The target was a DUF1145 domain-containing protein: MKALVGVGKCLVGLFWFGEVLNLFQVWPASVTTLYHFLSVVILGIHAFEAALASRLWGAQWVEPKYEKMQILVFGVFHLLALRDRQRQAVER

The starting antibody Fv, numbered sequentially along each chain, was: VH: EVQLVQSGGGLVQPGRSLRLSCTASGFDTSKSVASWVRQAPGKGLEWVGFILRKADGYTTEYAASVKGRFTISRDDSKSIAYLQMNSLKTEDTAVYYCTRLYNFVFYWGQGTLVTVSS VL: DVVMTQSPLSLPVTPGEPASISCRSSQSLVEYLGIVLLDWYLQKPGQSPQLLIYLASNRFSGVPDRFSGSGSGTDFTLKISRVEAEDVGVYYCMQRTPDLKLTFGPGTKVDIK

In silico complex, binder last:
């Protein structure tokens, strides 16, 4: 689970790095347009996930602003990390 | 280790006021929701109210039975939560527990008996 | 308000035997990703409530593994695989829906017969 979360966060991070590069017109025009479109779609999905998770579980988080930002960037991969942290209390 | 230590209970007459305190240790109290729960003698548990954490603007909510009479407050620099009980009624007689929601878990204090009797 | 019910309300048990306590809520306590917003407490005679199970199935630190929680939706179960004399007391389920206006079941008194 931790390896899947780490790999997933890394891939999403690379995606966002590519979008930052897109702001400096590094990519061809057709790629630029598609990349921006995908970035908006993914950000929308992550924003929905962040809002929903914060509403449902946010009071339980030690650092709610940090957790919301992580979901906004990494989406479900951060939600899986949060669920794993809940499980760790059982192991103690 | 997380600990909640309560103080301030006692016997009071109807119409009077009493303030309960709950001192927390073992975690950053500014990161937790503080709640009060009471248990009348021989009865079950009843939620009284809460005060949210600093990140949530310290918003408060109260059960209908105490709204307008009870006020919950906190001082995170002292790691204390308070329950100010005004216009006490005999039906407010109970053991009052403070609780703190931190990192998915509610922690409980030892309870403080409040008796409201003529 | 979320109404919580428990059955049985009284449970005489023989030491060494299993026990099972049911809790029901008036609305679903299951959220997406399978998180269930329900806790179980034991209140031993003369003591404050102590946490046994949080979020339906997670044992709190120091809780023996004879205690287990399960359930989803509106129906939840606390099981004690082998009851011991120290397990006597009143068991409460508690909901913690996102509004944090906590409600409790009426309690199940477990006693040695």
């Amino acid at each position: 689970m931790k390896a899947l979360v780490g790999v997933g966060k890394c891939l999403v991070g690379l995606f966002w790095f590519g979008e930052v590069l897109n702001l400096f017109q590094v990519w061809p025009a057709s790629v630029t347009t598609l990349y921006h479109f995908l970035s908006v779609v993914i950000l929308g999905i992550h924003a929905f996930e962040a809002a929903l998770a914060s509403r449902l579980w946010g009071a339980q988080w030690v650092e709610p602003k940090y957790e919301k930002m992580q979901i906004l960037v990494f989406g479900v991969f951060h939600l899986l990390a949060l669920r794993d942290r809940q499980r760790q209390a059982v192991e103690r | 280790e997380v600990q909640l230590v309560q103080s301030g209970g006692g016997l009071v007459q109807p119409g009077r006021s009493l303030r309960l305190s709950c001192t927390a240790s073992g975690f950053d109290t500014s990161k937790s929701v503080a709640s009060w729960v009471r248990q009348a003698p021989g009865k079950g548990l009843e939620w009284v109210g809460f005060i949210l954490r600093k990140a949530d603007g310290y918003t408060t909510e109260y059960a209908a039975s105490v709204k307008g009479r009870f006020t919950i407050s906190r001082d995170d620099s002292k790691s204390i939560a308070y329950l100010q009980m005004n216009s006490l009624k005999t039906e407010d007689t109970a053991v009052y527990y403070c609780t703190r929601l931190y990192n998915f878990v509610f922690y409980w204090g030892q309870g403080t008996l409040v008796t409201v009797s003529s | 308000d979320v109404v919580m019910t428990q059955s049985p309300l009284s449970l005489p048990v023989t030491p060494g035997e299993p026990a099972s306590i049911s809790c029901r809520s008036s609305q679903s306590l299951v959220e997406y990703l399978g998180i269930v917003l329900l806790d179980w407490y034991l209140q031993k005679p003369g003591q404050s409530p102590q946490l046994l199970i949080y979020l339906a199935s997670n044992r709190f630190s120091g809780v023996p593994d004879r205690f287990s929680g399960s359930g989803s939706g509106t129906d939840f179960t606390l099981k004690i695989s082998r009851v011991e004399a120290e397990d006597v007391g009143v068991y409460y389920c508690m909901q913690r829906t996102p509004d944090l206006k906590l409600t409790f079941g009426p309690g199940t008194k477990v006693d040695i017969k």

Every structure, gain, loss and neutral result described here was a computational prediction, not a measurement.

The first design, VH Tyr102Lys, ranked better than the start and became the parent sequence. This CDR-H3 tyrosine had rested against target Val62, whereas lysine only grazed target Arg92, which hardly explained the gain. Shifts elsewhere may have helped: VH Phe104 reached target Trp57, and CDR-L1 traded a backbone hydrogen bond to target Arg83 for one to Arg87.

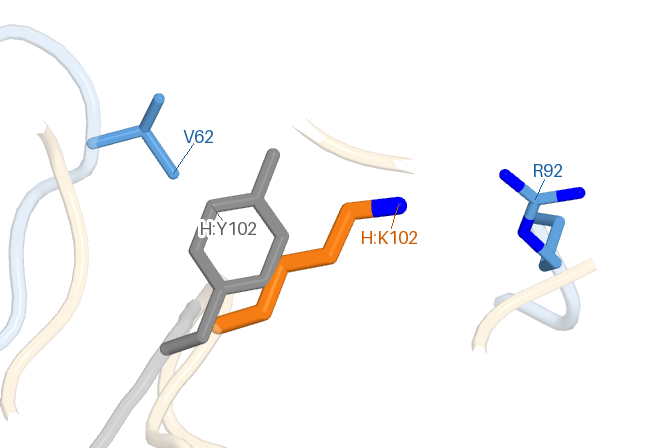
VH Tyr102Lys near target Val62 and Arg92, with the old side chain gray, the new one orange and target residues blue. Each close-up shows one of several predicted models, with close polar atoms joined by dashes; the text goes by what most predictions agree on, which may be fewer bonds.

VH Phe27Tyr + VH Lys31Tyr + VL Ser61Phe + VL Pro98Val ranked far worse than the parent sequence. No reliable complex was predicted. The edits removed the charge that paired VH Lys31 with target Glu63 and replaced VL Pro98 beside target Leu56, so either loss could have contributed.

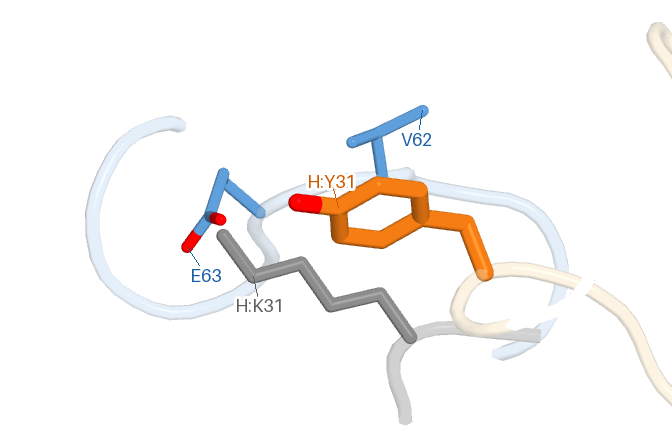
VH Lys31Tyr beside target Val62 and Glu63.

VL Ile35Gln + VL Leu55Ile + VL Pro98Asn + VL Asp99Leu also ranked far worse, leaving the binding mode uncertain. VL Ile35 had lain against target Trp57, Arg83 and Arg87, and VL Pro98 against target Leu56. Polar amides plausibly suited this packing poorly, though neither was tested alone.

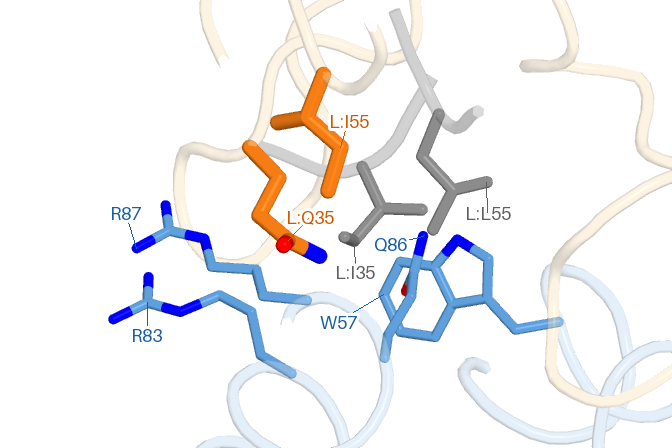
VL Ile35Gln + VL Leu55Ile with target Trp57, Arg83, Gln86 and Arg87.

With the single edit VH Phe104Glu, the design ranked far worse and could not be placed dependably on the target. The CDR-H3 ring had contacted target Trp57, Gln60 and Gln86. Glutamate probably sacrificed that packing while putting a charge where it was costly to bury.

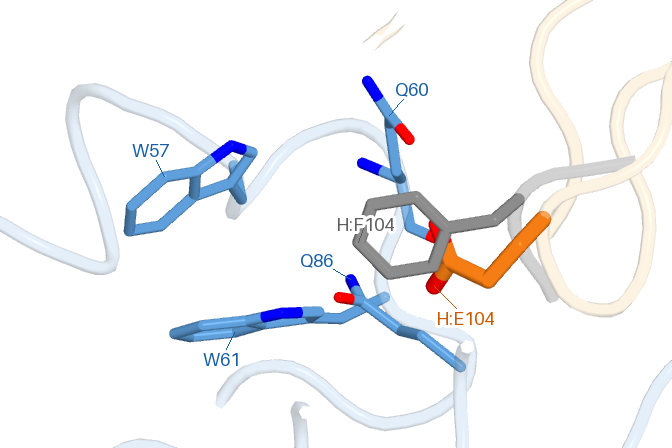
VH Phe104Glu among target Trp57, Gln60, Trp61 and Gln86.

VH Lys31Leu + VH Phe104Asn + VL Arg59Val likewise ranked far worse, without a credible complex. VL Arg59 had made no lasting contact, so the likelier causes were the lost VH Phe104 ring and the lost salt bridge from VH Lys31 to target Glu63.

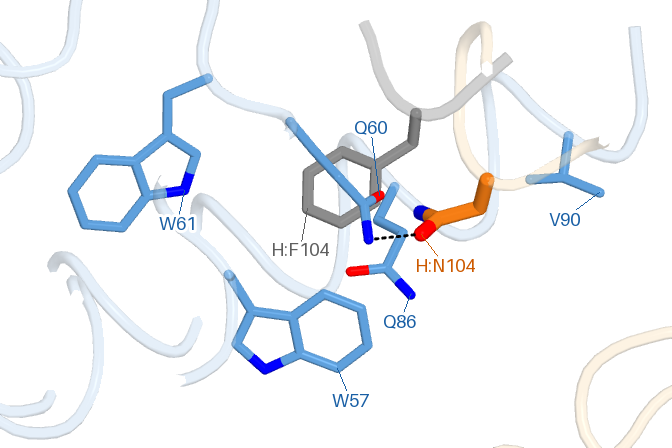
VH Phe104Asn near target Trp57, Gln60 and Gln86.

On its own, VL Leu55Asn in CDR-L2 ranked far worse and gave no trustworthy pose. The leucine had only brushed target Gln86, too little contact to explain the drop. It may instead have supported the neighboring binder loops.

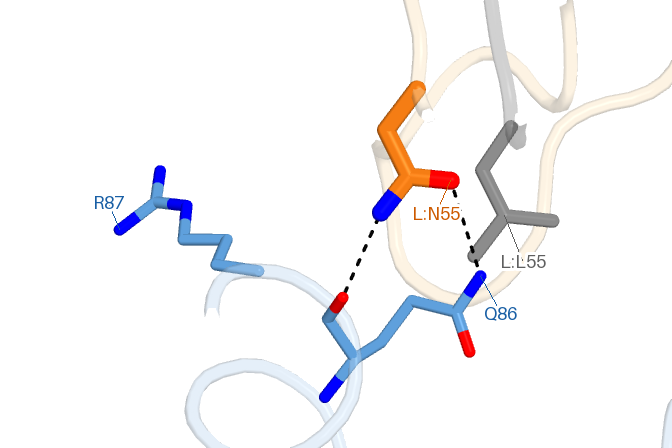
VL Leu55Asn beside target Gln86 and Arg87.

The design combining VH Arg53Leu + VH Leu101Tyr + VH Tyr107Leu + VL Tyr32Asn ranked far worse, its interface unresolved. Leucine could not reproduce the hydrogen bonds from VH Arg53 to the target backbone at Gly58 and Trp61. Asparagine offered less surface than VL Tyr32 had spread across target Leu52, Ala53, Leu56 and Trp57. Both losses may have mattered.

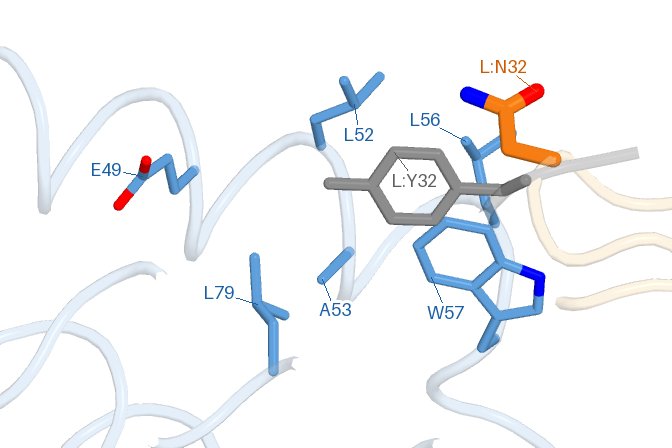
VL Tyr32Asn facing target Leu52, Ala53, Leu56 and Trp57.

Three adjacent CDR-L1 edits, VL Leu33Ile + VL Gly34Arg + VL Ile35Tyr, together ranked far worse, with no convincing placement. This stretch had fitted against target Trp57, Leu79 and Arg83, with the glycine backbone hydrogen-bonded to target Arg87. Added bulk and altered branching may have distorted the loop.

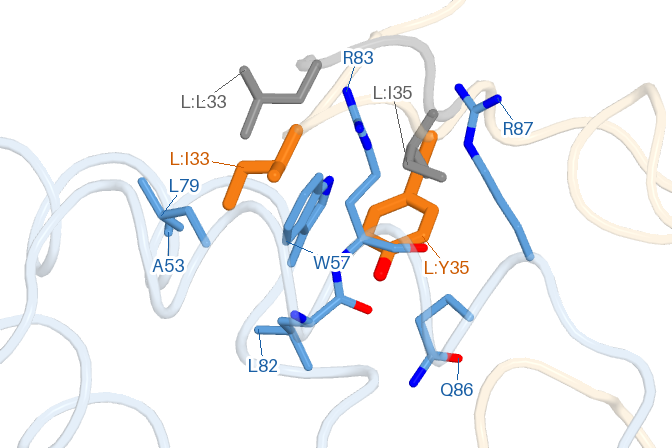
VL Leu33Ile + VL Ile35Tyr laid onto the parent sequence's pose, near target Trp57, Leu79, Arg83 and Arg87.

VH Ala55Ile + VL Tyr32Phe + VL Asn58Asp + VL Phe60Trp ranked better and became the parent sequence. VH Ile55 reached target Pro64 and Lys65, where alanine had made no stable contact. VL Phe32 kept the tyrosine's partners and added target Leu79. VL Asp58 added a salt bridge to its packing with target Arg87, and VL Trp60 settled on target Ala89, whereas phenylalanine had skimmed Val90. Broader packing and charge pairing probably helped, but no edit could be credited individually.

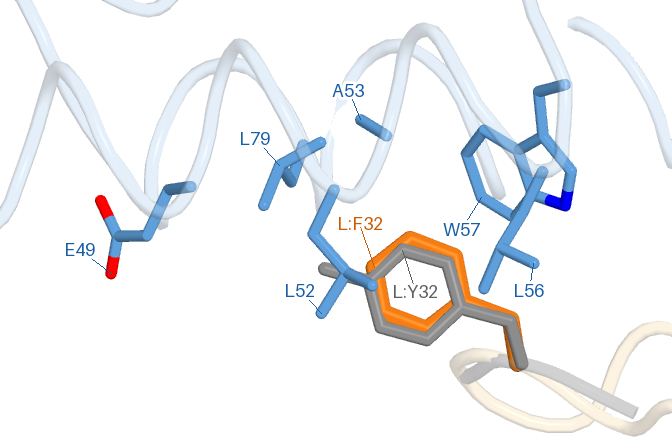
VL Tyr32Phe facing target Leu52, Ala53, Leu56, Trp57 and Leu79.

VL Arg59Gly left the ranking essentially unchanged and was not kept. Neither residue at this CDR-L2 position engaged the target consistently, which fitted the neutral result.

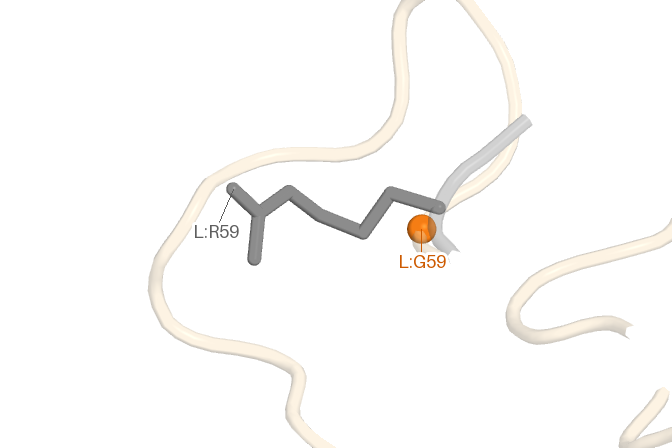
VL Arg59Gly, with no target residue close enough to draw.

VL Val30Pro ranked about level with the parent sequence, which stayed in place. Proline gave up the valine's contact with target Leu56, suggesting that this CDR-L1 contact contributed little.

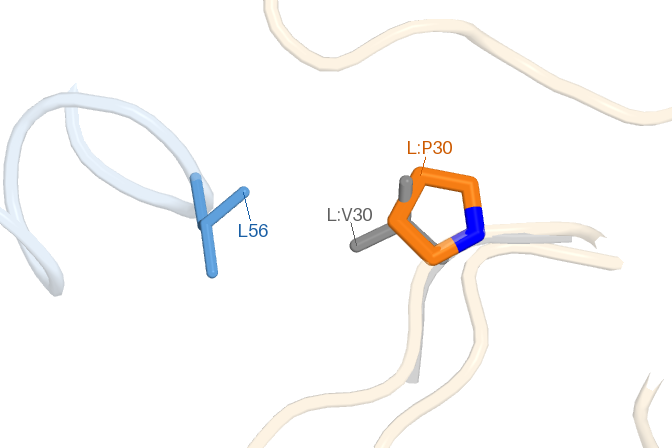
VL Val30Pro near target Leu56.

With VH Lys31Pro + VL Leu33Phe + VL Tyr54Pro + VL Ser57Gly, the design ranked far worse. VL Phe33 added contacts with target Val76 and Leu80, but VH Pro31 lost the salt bridge to target Glu63. In the framework, VL Pro54 touched target Val90 yet lacked the tyrosine's hydrogen bonds to the target backbone at Gln86, Arg87 and Ala89. Extra hydrophobic contact apparently could not offset these losses.

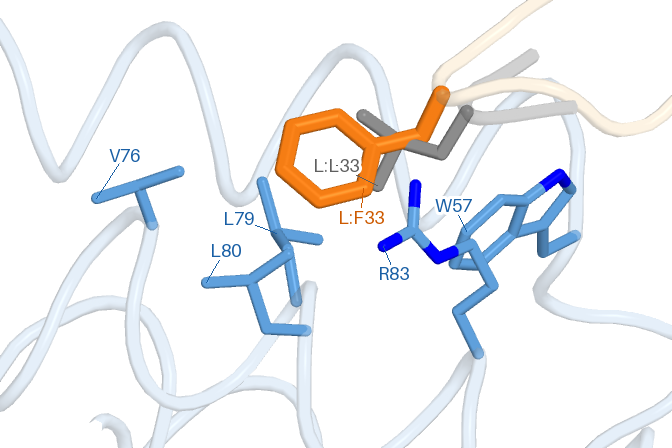
VL Leu33Phe among target Trp57, Val76, Leu79, Leu80 and Arg83.

VH Lys31Tyr + VH Tyr107Arg + VL Leu33Tyr + VL Tyr54Leu ranked far worse too, and its contacts could not be reliably modelled. Again the VH Lys31 charge and VL Tyr54 hydroxyl were removed together, so their separate importance remained uncertain.

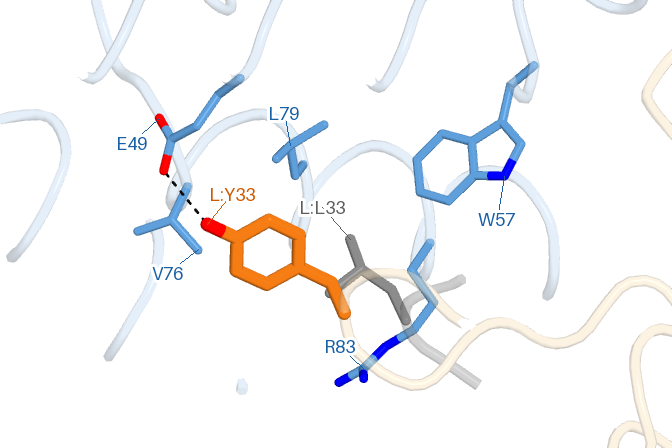
VL Leu33Tyr near target Trp57, Leu79 and Arg83.

In CDR-L3, VL Leu100Pro ranked worse. The leucine's contact with target Ala59 disappeared, as did packing elsewhere against target Glu63, Lys65 and Arg83. New VH hydrogen bonds to target Ala59 and Gln60 seemingly did not compensate in this sequence.

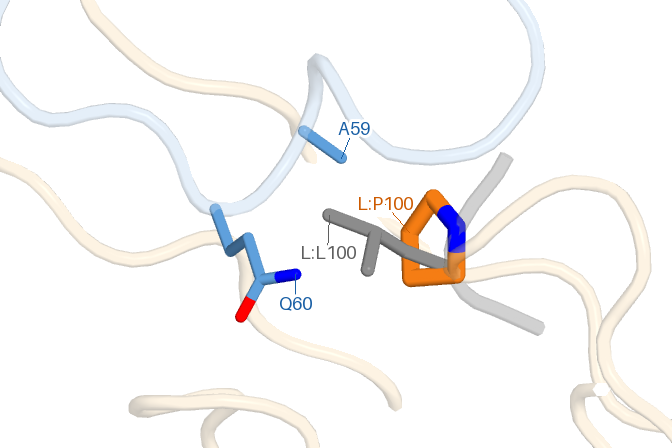
VL Leu100Pro beside target Ala59 and Gln60.

The design carrying VH Leu101Pro + VL Leu33Gly + VL Tyr54Trp + VL Leu100Thr ranked far worse and yielded no dependable complex. Glycine removed the side chain that had met target Trp57, Leu79 and Arg83, while tryptophan probably could not match the tyrosine's hydrogen bonds. The other two leucines had contacted target Gln60 and Ala59, so any of the four edits might have hurt.

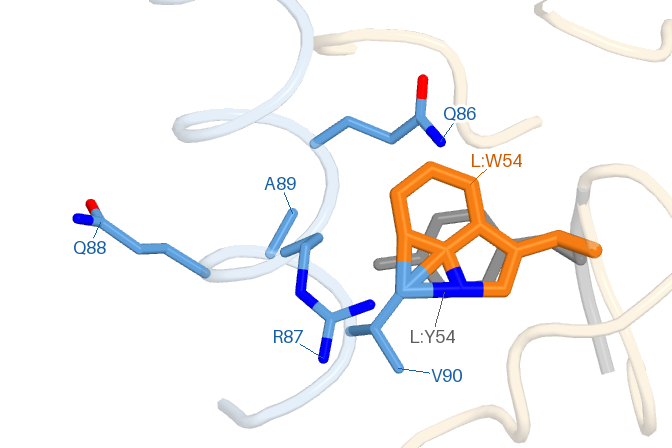
VL Tyr54Trp beside target Gln86, Arg87, Ala89 and Val90.

VH Lys102Tyr + VL Leu100Pro + VL Lys101Arg ranked better, and all three edits entered the parent sequence. The restored tyrosine and VH Asn103 leaned on target Val62, and VH Phe104 gained a main-chain hydrogen bond with target Gln60 while leaving Trp57. VL Pro100 scarcely met target Ala59, and VL position 101 had no stable contact before or after. Because tyrosine had earlier ranked below lysine, and the proline alone had hurt, the gain probably depended on sequence context or an indirect effect of the arginine.

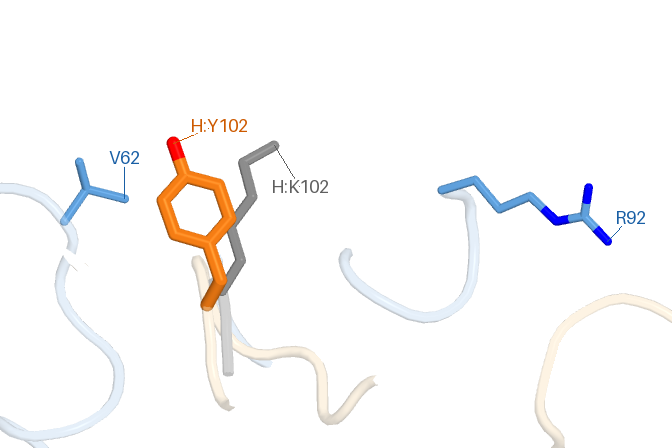
VH Lys102Tyr near target Val62 and Arg92.

VL Val30Pro + VL Asp58Asn + VL Trp60Phe ranked worse. Proline still touched target Leu56, but neutral asparagine lost the salt bridge to target Arg87, and the smaller ring kept target Val90 while losing Ala89. Hydrogen bonds from VL Gly34 and VL Tyr54 also disappeared. Since the proline had been neutral alone, the two CDR-L2 reversions were the likelier cause.

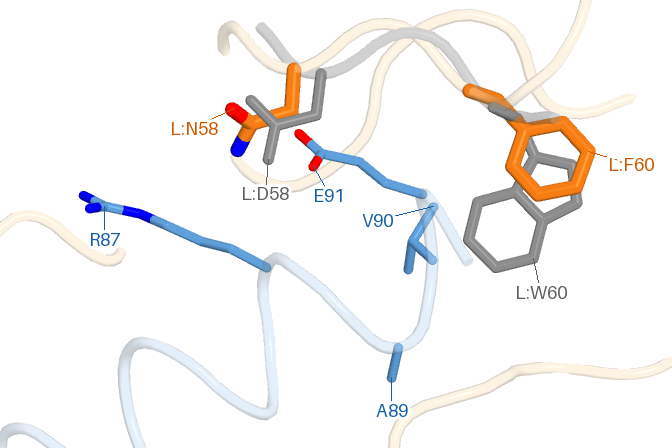
VL Trp60Phe + VL Asp58Asn with target Arg87, Ala89, Val90 and Glu91.

With VH Val33Leu + VH Phe104Leu + VL Asp58Tyr, the design ranked far worse and its placement became uncertain. Leucine, though hydrophobic, may not have filled the space the VH Phe104 ring occupied among target Gln60, Trp61, Arg85 and Gln86. Tyrosine also removed the negative charge facing target Arg87.

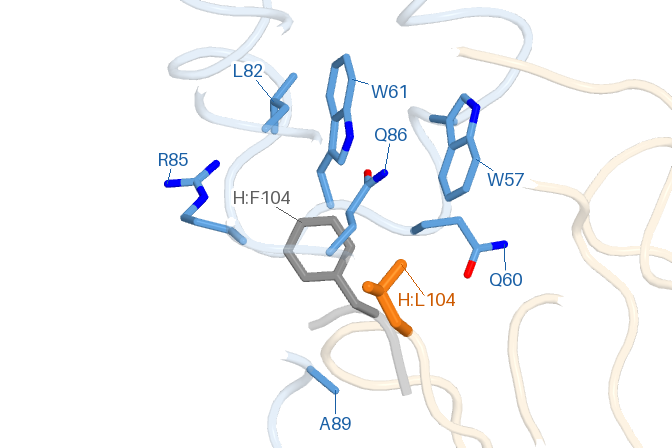
VH Phe104Leu among target Gln60, Trp61, Arg85 and Gln86.

The best design overall ranked far better than the start. It carried VH Ala55Ile + VL Tyr32Phe + VL Asn58Asp + VL Phe60Trp + VL Leu100Pro + VL Lys101Arg, with VH position 102 back at tyrosine: VH: EVQLVQSGGGLVQPGRSLRLSCTASGFDTSKSVASWVRQAPGKGLEWVGFILRKIDGYTTEYAASVKGRFTISRDDSKSIAYLQMNSLKTEDTAVYYCTRLYNFVFYWGQGTLVTVSS VL: DVVMTQSPLSLPVTPGEPASISCRSSQSLVEFLGIVLLDWYLQKPGQSPQLLIYLASDRWSGVPDRFSGSGSGTDFTLKISRVEAEDVGVYYCMQRTPDPRLTFGPGTKVDIK

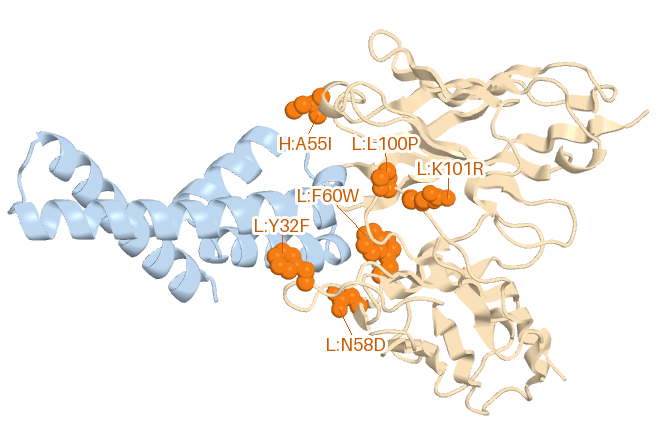
The final complex, with the target pale blue, the binder pale orange and side chains that differ from the start as orange spheres.

For this target, the predictions favored phenylalanine at VH 104, between target Gln60 and Gln86, and a hydrophobic CDR-L1 face of VL Phe32, Leu33 and Ile35 around target Trp57. Around that core, they favored VH Lys31 opposite target Glu63, VL Asp58 opposite target Arg87, and hydrogen bonds to the target backbone from VH Arg53 and VL Tyr54. Larger hydrophobic side chains at VH 55 and VL 60 extended the packing at the edges. Most of these preferences were inferred from combined edits. The clearest things to avoid were a negative charge at VH 104 and asparagine in place of VL Leu55, while designs that gave up either salt bridge also consistently ranked worse.